# Reading a nanobody interface on an antibiotic biosynthesis monooxygenase

The surface this nanobody covered was built mainly from a helix, the loop running out of it, and a neighbouring loop from near the target's N-terminus. The target was an antibiotic biosynthesis monooxygenase from Burkholderiales. All structures and binding effects here were computed rather than measured, and they may be mistaken.

Target sequence: MIVVLARLAIHPTLTQQFLDTAGQLVLASRQEPGCLGYELLSEGEGRYAFLERYRDPEAAQAHRKTDHFRTLGRAMGPFIDGPLQVIQLSGIDERAEAGA

Starting nanobody (VHH): QLQLVESGGGLVQAGGSLRLSCTASGRTNIMGWFRQGPGKEREFVARIFVLVGATYYADSVKGRFTISRDNAKNTLYLQMNSLKSEDTAVYYCAARNNDFFDDESFKYSWGKGTRVTVSS

The predicted pose of the binder on its target:
């Protein structure tokens, strides 16, 4: 199992445009065959995170090649006020993980 | 790598005005101005989010400086009014694209800077 945490800050006046675009990305990503979970989370103070779970490294890489990732990821860029911080984590006990 | 070319710096009396320009070589999502005074660290001045037109200013320049952009010319402006001696600095144009599939696009590209000197 692969977990991706992507953290970012959005300026307050651009929040609704970000949430609309990010919401579409979440819904489309959940339909990917290897996606076990895809959530948009708030950290407060205009900070947000995507928490993404994939079956394996190939599924995580396939996400980055989808039309919805490329289109909606590009559309969100103008709303981001700061660096994009991305952490990729691998599951330690992969035999224990079954299903979504 | 974006290329950024600033112009419009110079010597001006306190209370005067200057307009800085910056032309970018390609597409940008965020553009802005930073400045570095003598013996100081580089500090934020103003920023514009190109597609949505939102603008943001450092508190020290609000009401005196105006950031704007000419989309047809791909040119960023900083109109500086009511200049003070503490505005003396090298002003840098900065821009970035924030493309999720290109980590380098989240880093600012920088111009070489243009010097502004405000005399008493």
């Amino acid at each position: 199992m692969i977990v991706v945490l992507a953290r970012l800050a959005i300026h307050p006046t651009l929040t609704q445009q970000f949430l609309d675009t990010a919401g579409q990305l979440v819904l489309a990503s959940r339909q990917e065959p290897g996606c076990l979970g895809y959530e948009l989370l708030s950290e407060g103070e205009g900070r947000y995170a995507f928490l993404e779970r994939y079956r394996d490294p190939e599924a995580a890489q396939a996400h980055r090649k989808t039309d919805h990732f490329r289109t909606l990821g590009r559309a969100m860029g103008p709303f981001i006020d700061g660096p994009l911080q991305v952490i990729q984590l691998s599951g330690i006990d992969e035999r224990a993980e079954a299903g979504a | 790598q974006l290329q950024l070319v600033e112009s419009g710096g110079g010597l001006v009396q306190a209370g005067g005005s200057l307009r800085l320009s910056c032309t970018a070589s390609g597409r940008t999502n965020i553009m802005g101005w930073f400045r570095q005074g003598p013996g100081k660290e580089r500090e934020f001045v103003a920023r514009i989010f190109v597609l949505v037109g939102a603008t943001y200013y450092a508190d020290s320049v609000k009401g005196r400086f105006t950031i704007s952009r000419d989309n047809a010319k791909n040119t960023l402006y900083l109109q500086m009014n009511s200049l003070k001696s503490e505005d003396t600095a090298v002003y840098y144009c900065a821009a970035r694209n924030n493309d999720f599939f290109d980590d380098e696009s989240f880093k600012y590209s920088w111009g070489k800077g243009t010097r502004v000197t405000v005399s008493s």

Residues are numbered sequentially along each chain, without an antibody numbering scheme. Each variant carried one mutation in the binder and was compared with the best design so far.

## The end of the helix and the loop beyond it

N29L put leucine in place of a binder asparagine that rested against target P78, near the end of the helix. It came out behind the starting design in the prediction. The variant could not be placed reliably on the target, so there were no new contacts to interpret. Leucine is close to asparagine in size, which suggests that the polar amide mattered, perhaps for the shape of the binder's own loop.

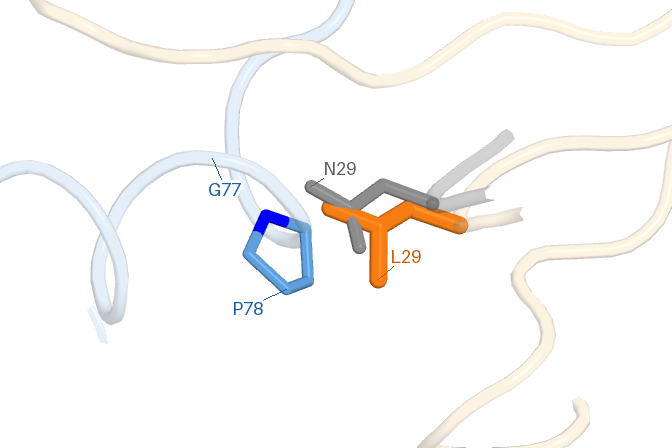
N29L beside target G77 and P78, with the old side chain in gray, the new one in orange and target residues in blue. Only one of the repeated predictions is pictured each time, with dashes for its possible hydrogen bonds; the discussion ignores those that don't recur across predictions.

Binder F106 lay against I80 and L84 in the target loop after the helix, and F106P exchanged it for proline. This was predicted to impair binding, and the modelled arrangement was uncertain. Proline removes a broad hydrophobic face and also restricts the backbone, either of which could have been responsible.

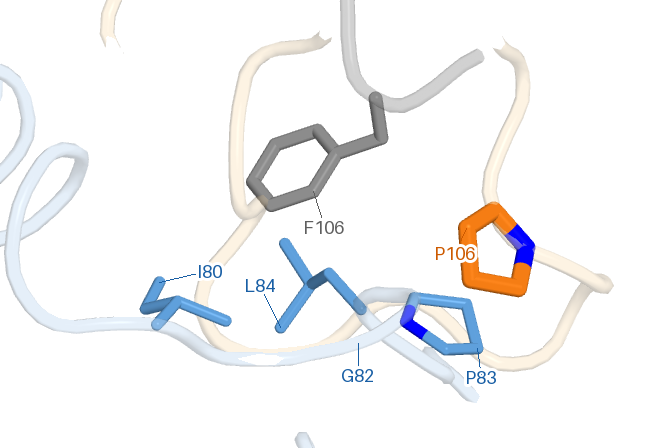
F106P with target I80, G82, P83 and L84.

F106Y kept the ring that met target I80 and L84 and added a hydroxyl. It too came out behind, again without a dependable structure. Taken with proline, the result suggests that this greasy patch preferred a wholly nonpolar aromatic ring, since a hydroxyl is costly to bury without a partner. F106 stayed.

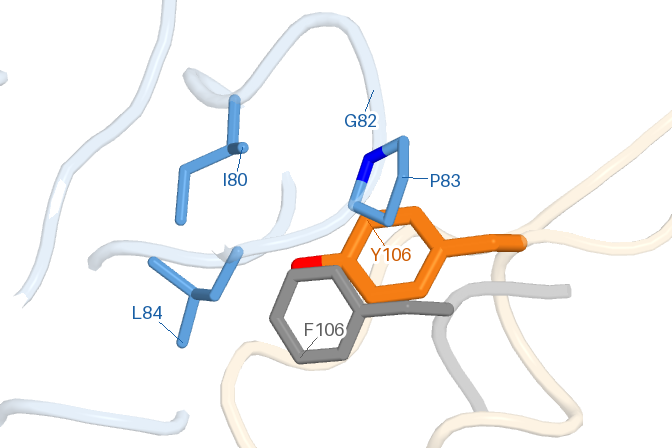
F106Y next to target I80, G82, P83 and L84.

## The edge near the target's N-terminus

V52A trimmed a binder valine that touched target L14. The mutation was predicted to improve binding greatly, and this variant became the best design so far.

Alanine still reached target L14, and the contact changes appeared elsewhere. Binder F100 gained a backbone-to-backbone hydrogen bond with target G73, binder F101 met target F69, and binder N98 settled against target I80. In exchange, N98 lost its hydrogen bond to the target G77 backbone and F100 left target I80. A plausible reading is that the branched valine was too bulky, and that alanine let the binder sit more comfortably along the helix.

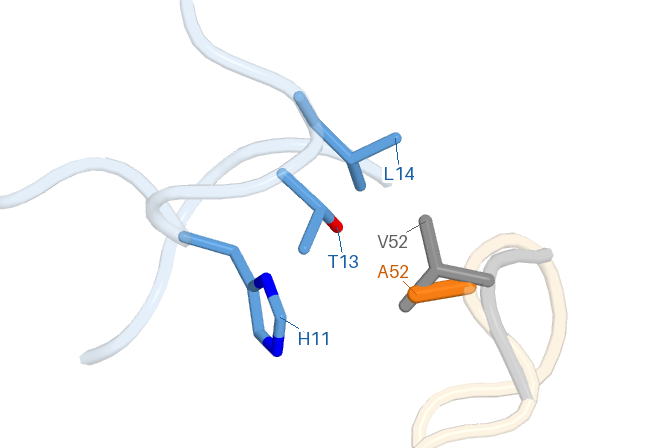
V52A facing target H11, T13 and L14.

## Along the helix and its flanking loops

With A52 carried forward, N98R replaced a binder asparagine that nestled against target G77 and I80 and hydrogen-bonded to the I80 backbone. The prediction put it far behind. No trustworthy placement emerged, but a long, charged arginine would probably struggle to fit where a short amide had approached the main chain so closely.

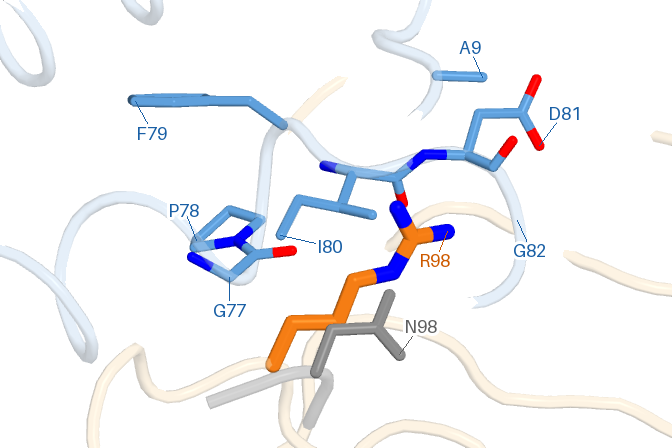
N98R with target A9 and the stretch from G77 to G82.

N29D turned the binder amide beside target P78 into a carboxylate of nearly the same shape. This was predicted to impair binding severely. Aspartate still touched P78, while binder R96 and N98 gained hydrogen bonds to the backbone of target G82 and G77, respectively. N98 lost its packing against target I80, and binder F100 traded target F50 for I80.

Those shifts do not clearly explain so large a loss. One possibility is that a negative charge sat poorly near the helix's C-terminal end, where backbone carbonyls point outward. Together with N29L, it suggested a preference for a side chain both polar and neutral.

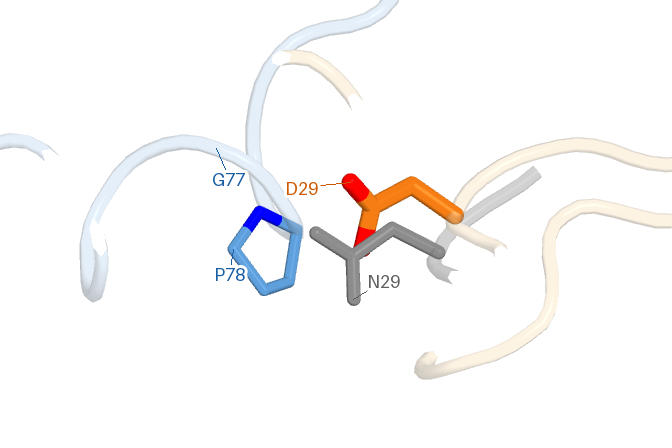
N29D alongside target G77 and P78.

Binder D99 only grazed target G73 and R74, and D99Q made it longer and uncharged. The variant came out far behind in the prediction. Glutamine found no lasting partner, and packing from binder A52 to target L14 and binder N98 to target I80 disappeared, although binder A54 and Y56 picked up target H11 and D81, respectively. Aspartate may have helped through attraction to R74 or by shaping its own loop, neither of which requires tight packing.

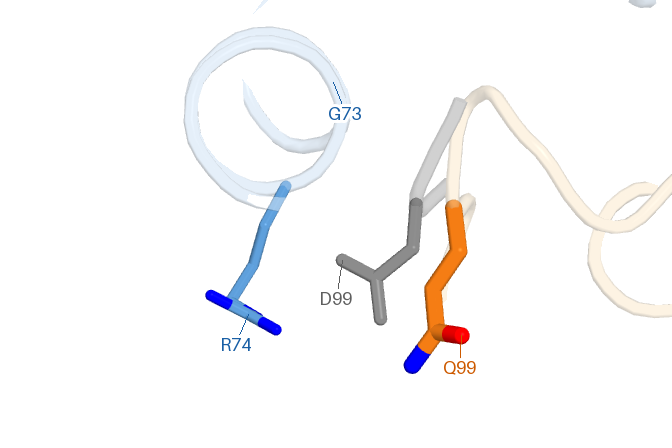
D99Q near target G73 and R74.

Y56L substituted leucine for a binder tyrosine that hydrogen-bonded to target H11. Binding was predicted to be impaired. Leucine made no consistent contact with the target, and the backbone bond between binder F100 and target G73 was lost, though binder N98 regained its bond to target G77. The shorter, nonpolar side chain probably lacked both the reach and the hydrogen-bonding group for this spot.

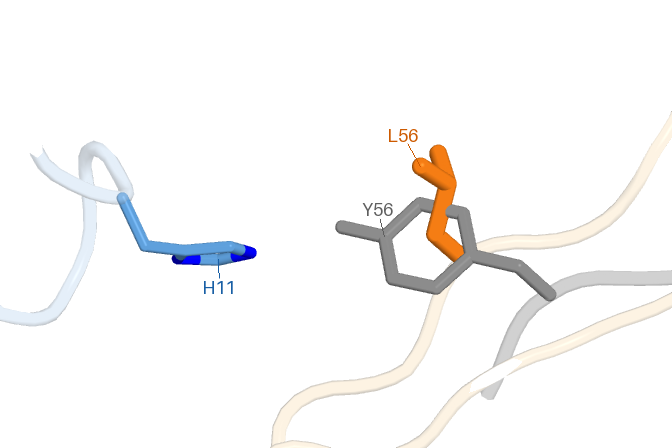
Y56L shown with target H11.

D99E lengthened the binder aspartate at the fringe of target G73 and R74 while preserving its charge. It fell behind in the prediction. Glutamate held no stable contact, and binder N98, F100 and F101 each lost an interaction, with target I80, G73 and R70, respectively. The setback was smaller than with glutamine, suggesting that negative charge helped but that length mattered too.

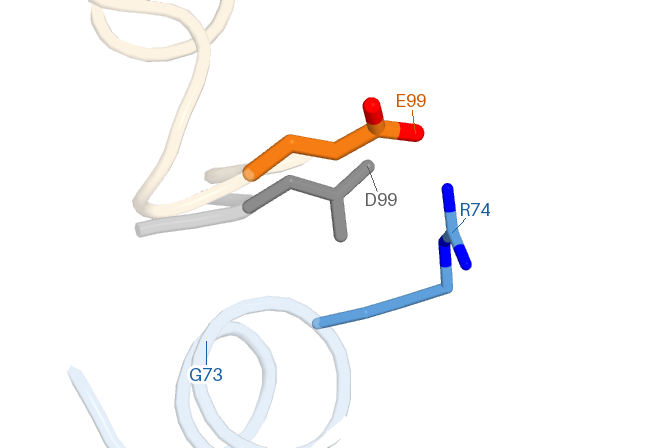
D99E beside target G73 and R74.

N98I placed a branched, hydrophobic isoleucine where the binder asparagine had touched target G77 and I80 and bonded to the I80 main chain. It was predicted to impair binding sharply, and the complex was too uncertain for its contacts to be read. Isoleucine's side chain cannot form a hydrogen bond, and its branch may have crowded the loop. Since arginine also fared poorly, this position seemed to call for a compact polar group.

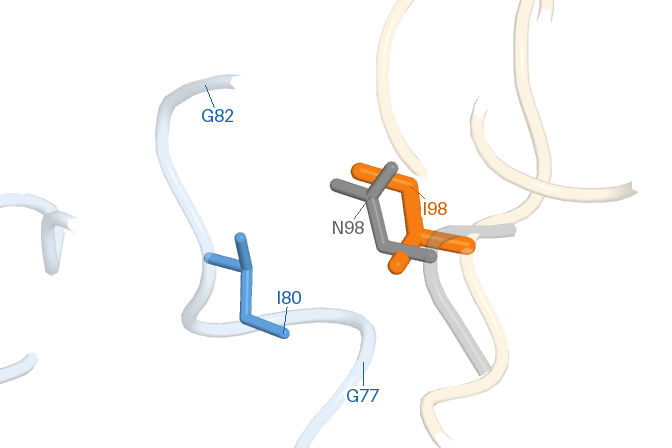
N98I next to target G77, I80 and G82.

A52G removed the binder methyl group that leaned on target L14. The change was predicted to impair binding, so alanine was retained. Glycine had no persistent contact, and the other contacts were unchanged. With valine also ranking lower, alanine seemed to offer a useful size, filling a little space without crowding. Glycine's extra flexibility may also have carried a cost.

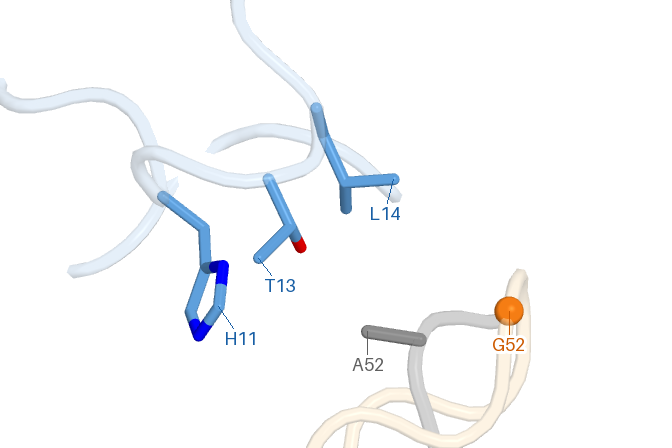
A52G with target H11, T13 and L14.

Y56K exchanged the binder tyrosine bonded to target H11 for a flexible, positively charged lysine. This variant came out behind in the prediction. Lysine did not engage the target steadily. Binder A54 reached H11 and binder F100 reached target L8 and I80, but F100 lost its backbone bond to target G73, as it had with Y56L. Both results suggest that tyrosine's rigid ring and polar tip helped hold the binder in position.

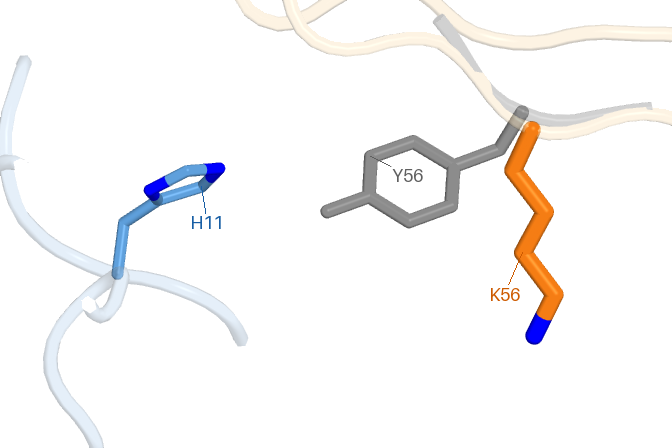
Y56K near target H11.

## Around the loop carrying target D81

Binder F49 sat against target H11 and D81, and F49H changed its ring to an imidazole. The mutation was predicted to improve binding and joined A52 in the best design so far.

Histidine kept both contacts and added hydrogen bonds to the backbone of target P78 and I80. Nearby, binder A54 met target H11, while binder A52 moved off target L14. The likely advantage was that histidine remained flat enough to pack while pairing with main-chain groups that phenylalanine could only cover.

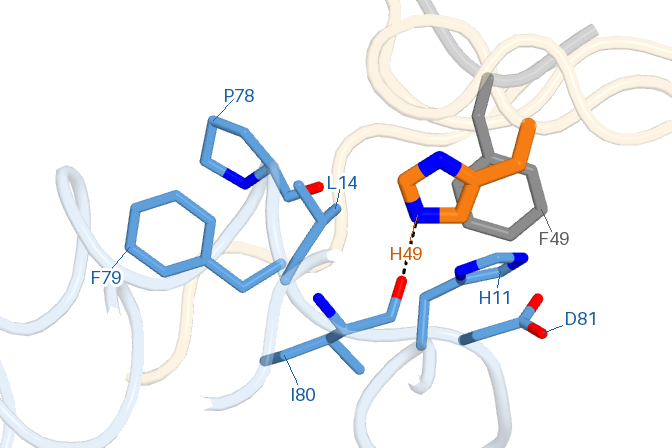
F49H among target H11, L14, P78, F79, I80 and D81.

In that background, R96T shortened and neutralized a binder arginine that just brushed target G82. It came out far behind in the prediction, and the model could not settle on a convincing complex. So faint a contact does not explain the loss. Arginine may have supported the long binder loop that follows it, or complemented the charge of target D81.

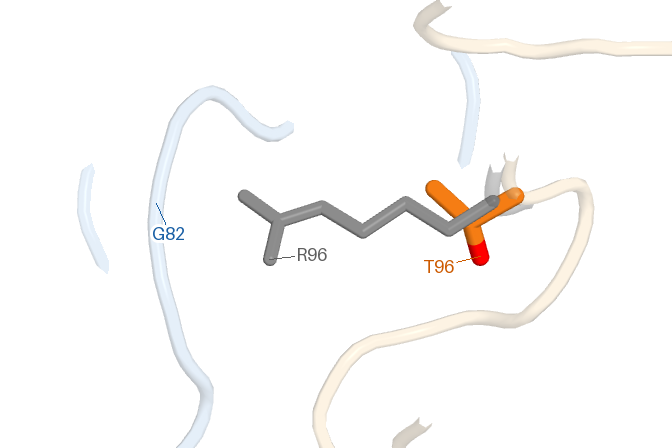
R96T beside target G82.

## The arginine-bearing face of the helix

D99E was tried again with H49 present, where binder D99 now formed a salt bridge with target R74. Once more it was predicted to impair binding. Glutamate made only glancing contact with R74, and the backbone bond from binder F100 to target G73 vanished again. The extra methylene probably misplaced the charge and disturbed the neighbouring backbone, so the short acid still looked the better fit.

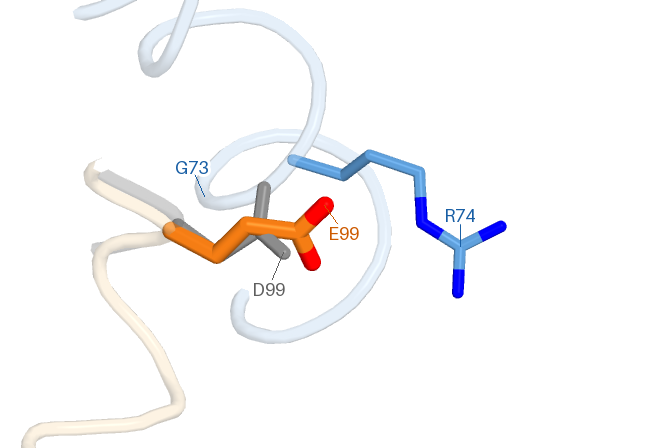
D99E facing target G73 and R74.

F101S replaced a large binder ring with a small polar side chain. The phenylalanine had spread across target F69, R70, G73 and R74, with its backbone hydrogen-bonded to target R64. The variant came out ahead in the prediction and was kept.

Serine still touched target F69 and R70. Binder D99 now packed against target R74 and hydrogen-bonded to its backbone, and binder D103 formed a salt bridge with target R64. Binder Y56 gave up its bond to target H11. Removing the ring may have let the binder's acids approach these arginines more closely, outweighing the lost packing.

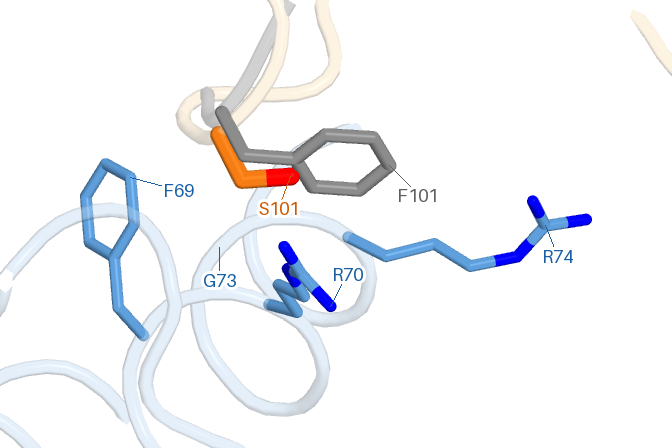
F101S against target F69, R70, G73 and R74.

## The interface as a whole

The best design overall was V52A+F49H+F101S, which came out far ahead of the start in the prediction and had a confidently modelled interface.

Final sequence: QLQLVESGGGLVQAGGSLRLSCTASGRTNIMGWFRQGPGKEREFVARIHVLAGATYYADSVKGRFTISRDNAKNTLYLQMNSLKSEDTAVYYCAARNNDFSDDESFKYSWGKGTRVTVSS

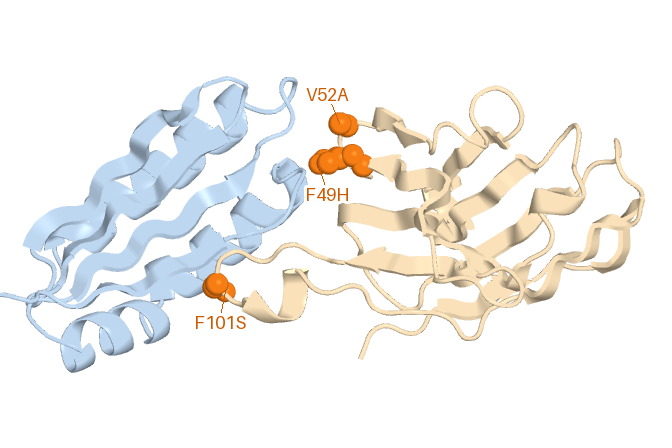
The whole final complex, with the target in pale blue, the binder in pale orange and the side chains of V52A+F49H+F101S as orange spheres.

The predictions favored a hydrophobic centre. Binder F100, which was never varied, lay among target A6, L25, F50, F69, M76 and L84 and bonded to the G73 backbone. Binder F106 covered target I80, P83 and L84, where phenylalanine was preferred to tyrosine or proline.

Around that centre, the favored binder residues were compact and polar: N29 against the helix end, and H49 and N98 hydrogen-bonding to the target backbone. Charges were complementary, with binder D99 beside target R74, binder D103 paired with target R64, and binder R47 paired with target D81. The predictions also favored alanine at binder position 52, serine at 101, tyrosine at 56 (which bonded to target D81 in the final model) and arginine at 96, despite its scant contact.

The binder changes to avoid most, by these predictions, were a long or branched replacement for N98, an acid at 29, valine at 52, and swapping D99 or R96 for the neutral residues tried. Lengthening D99, reducing 52 to glycine and removing the tyrosine at 56 were also disfavored.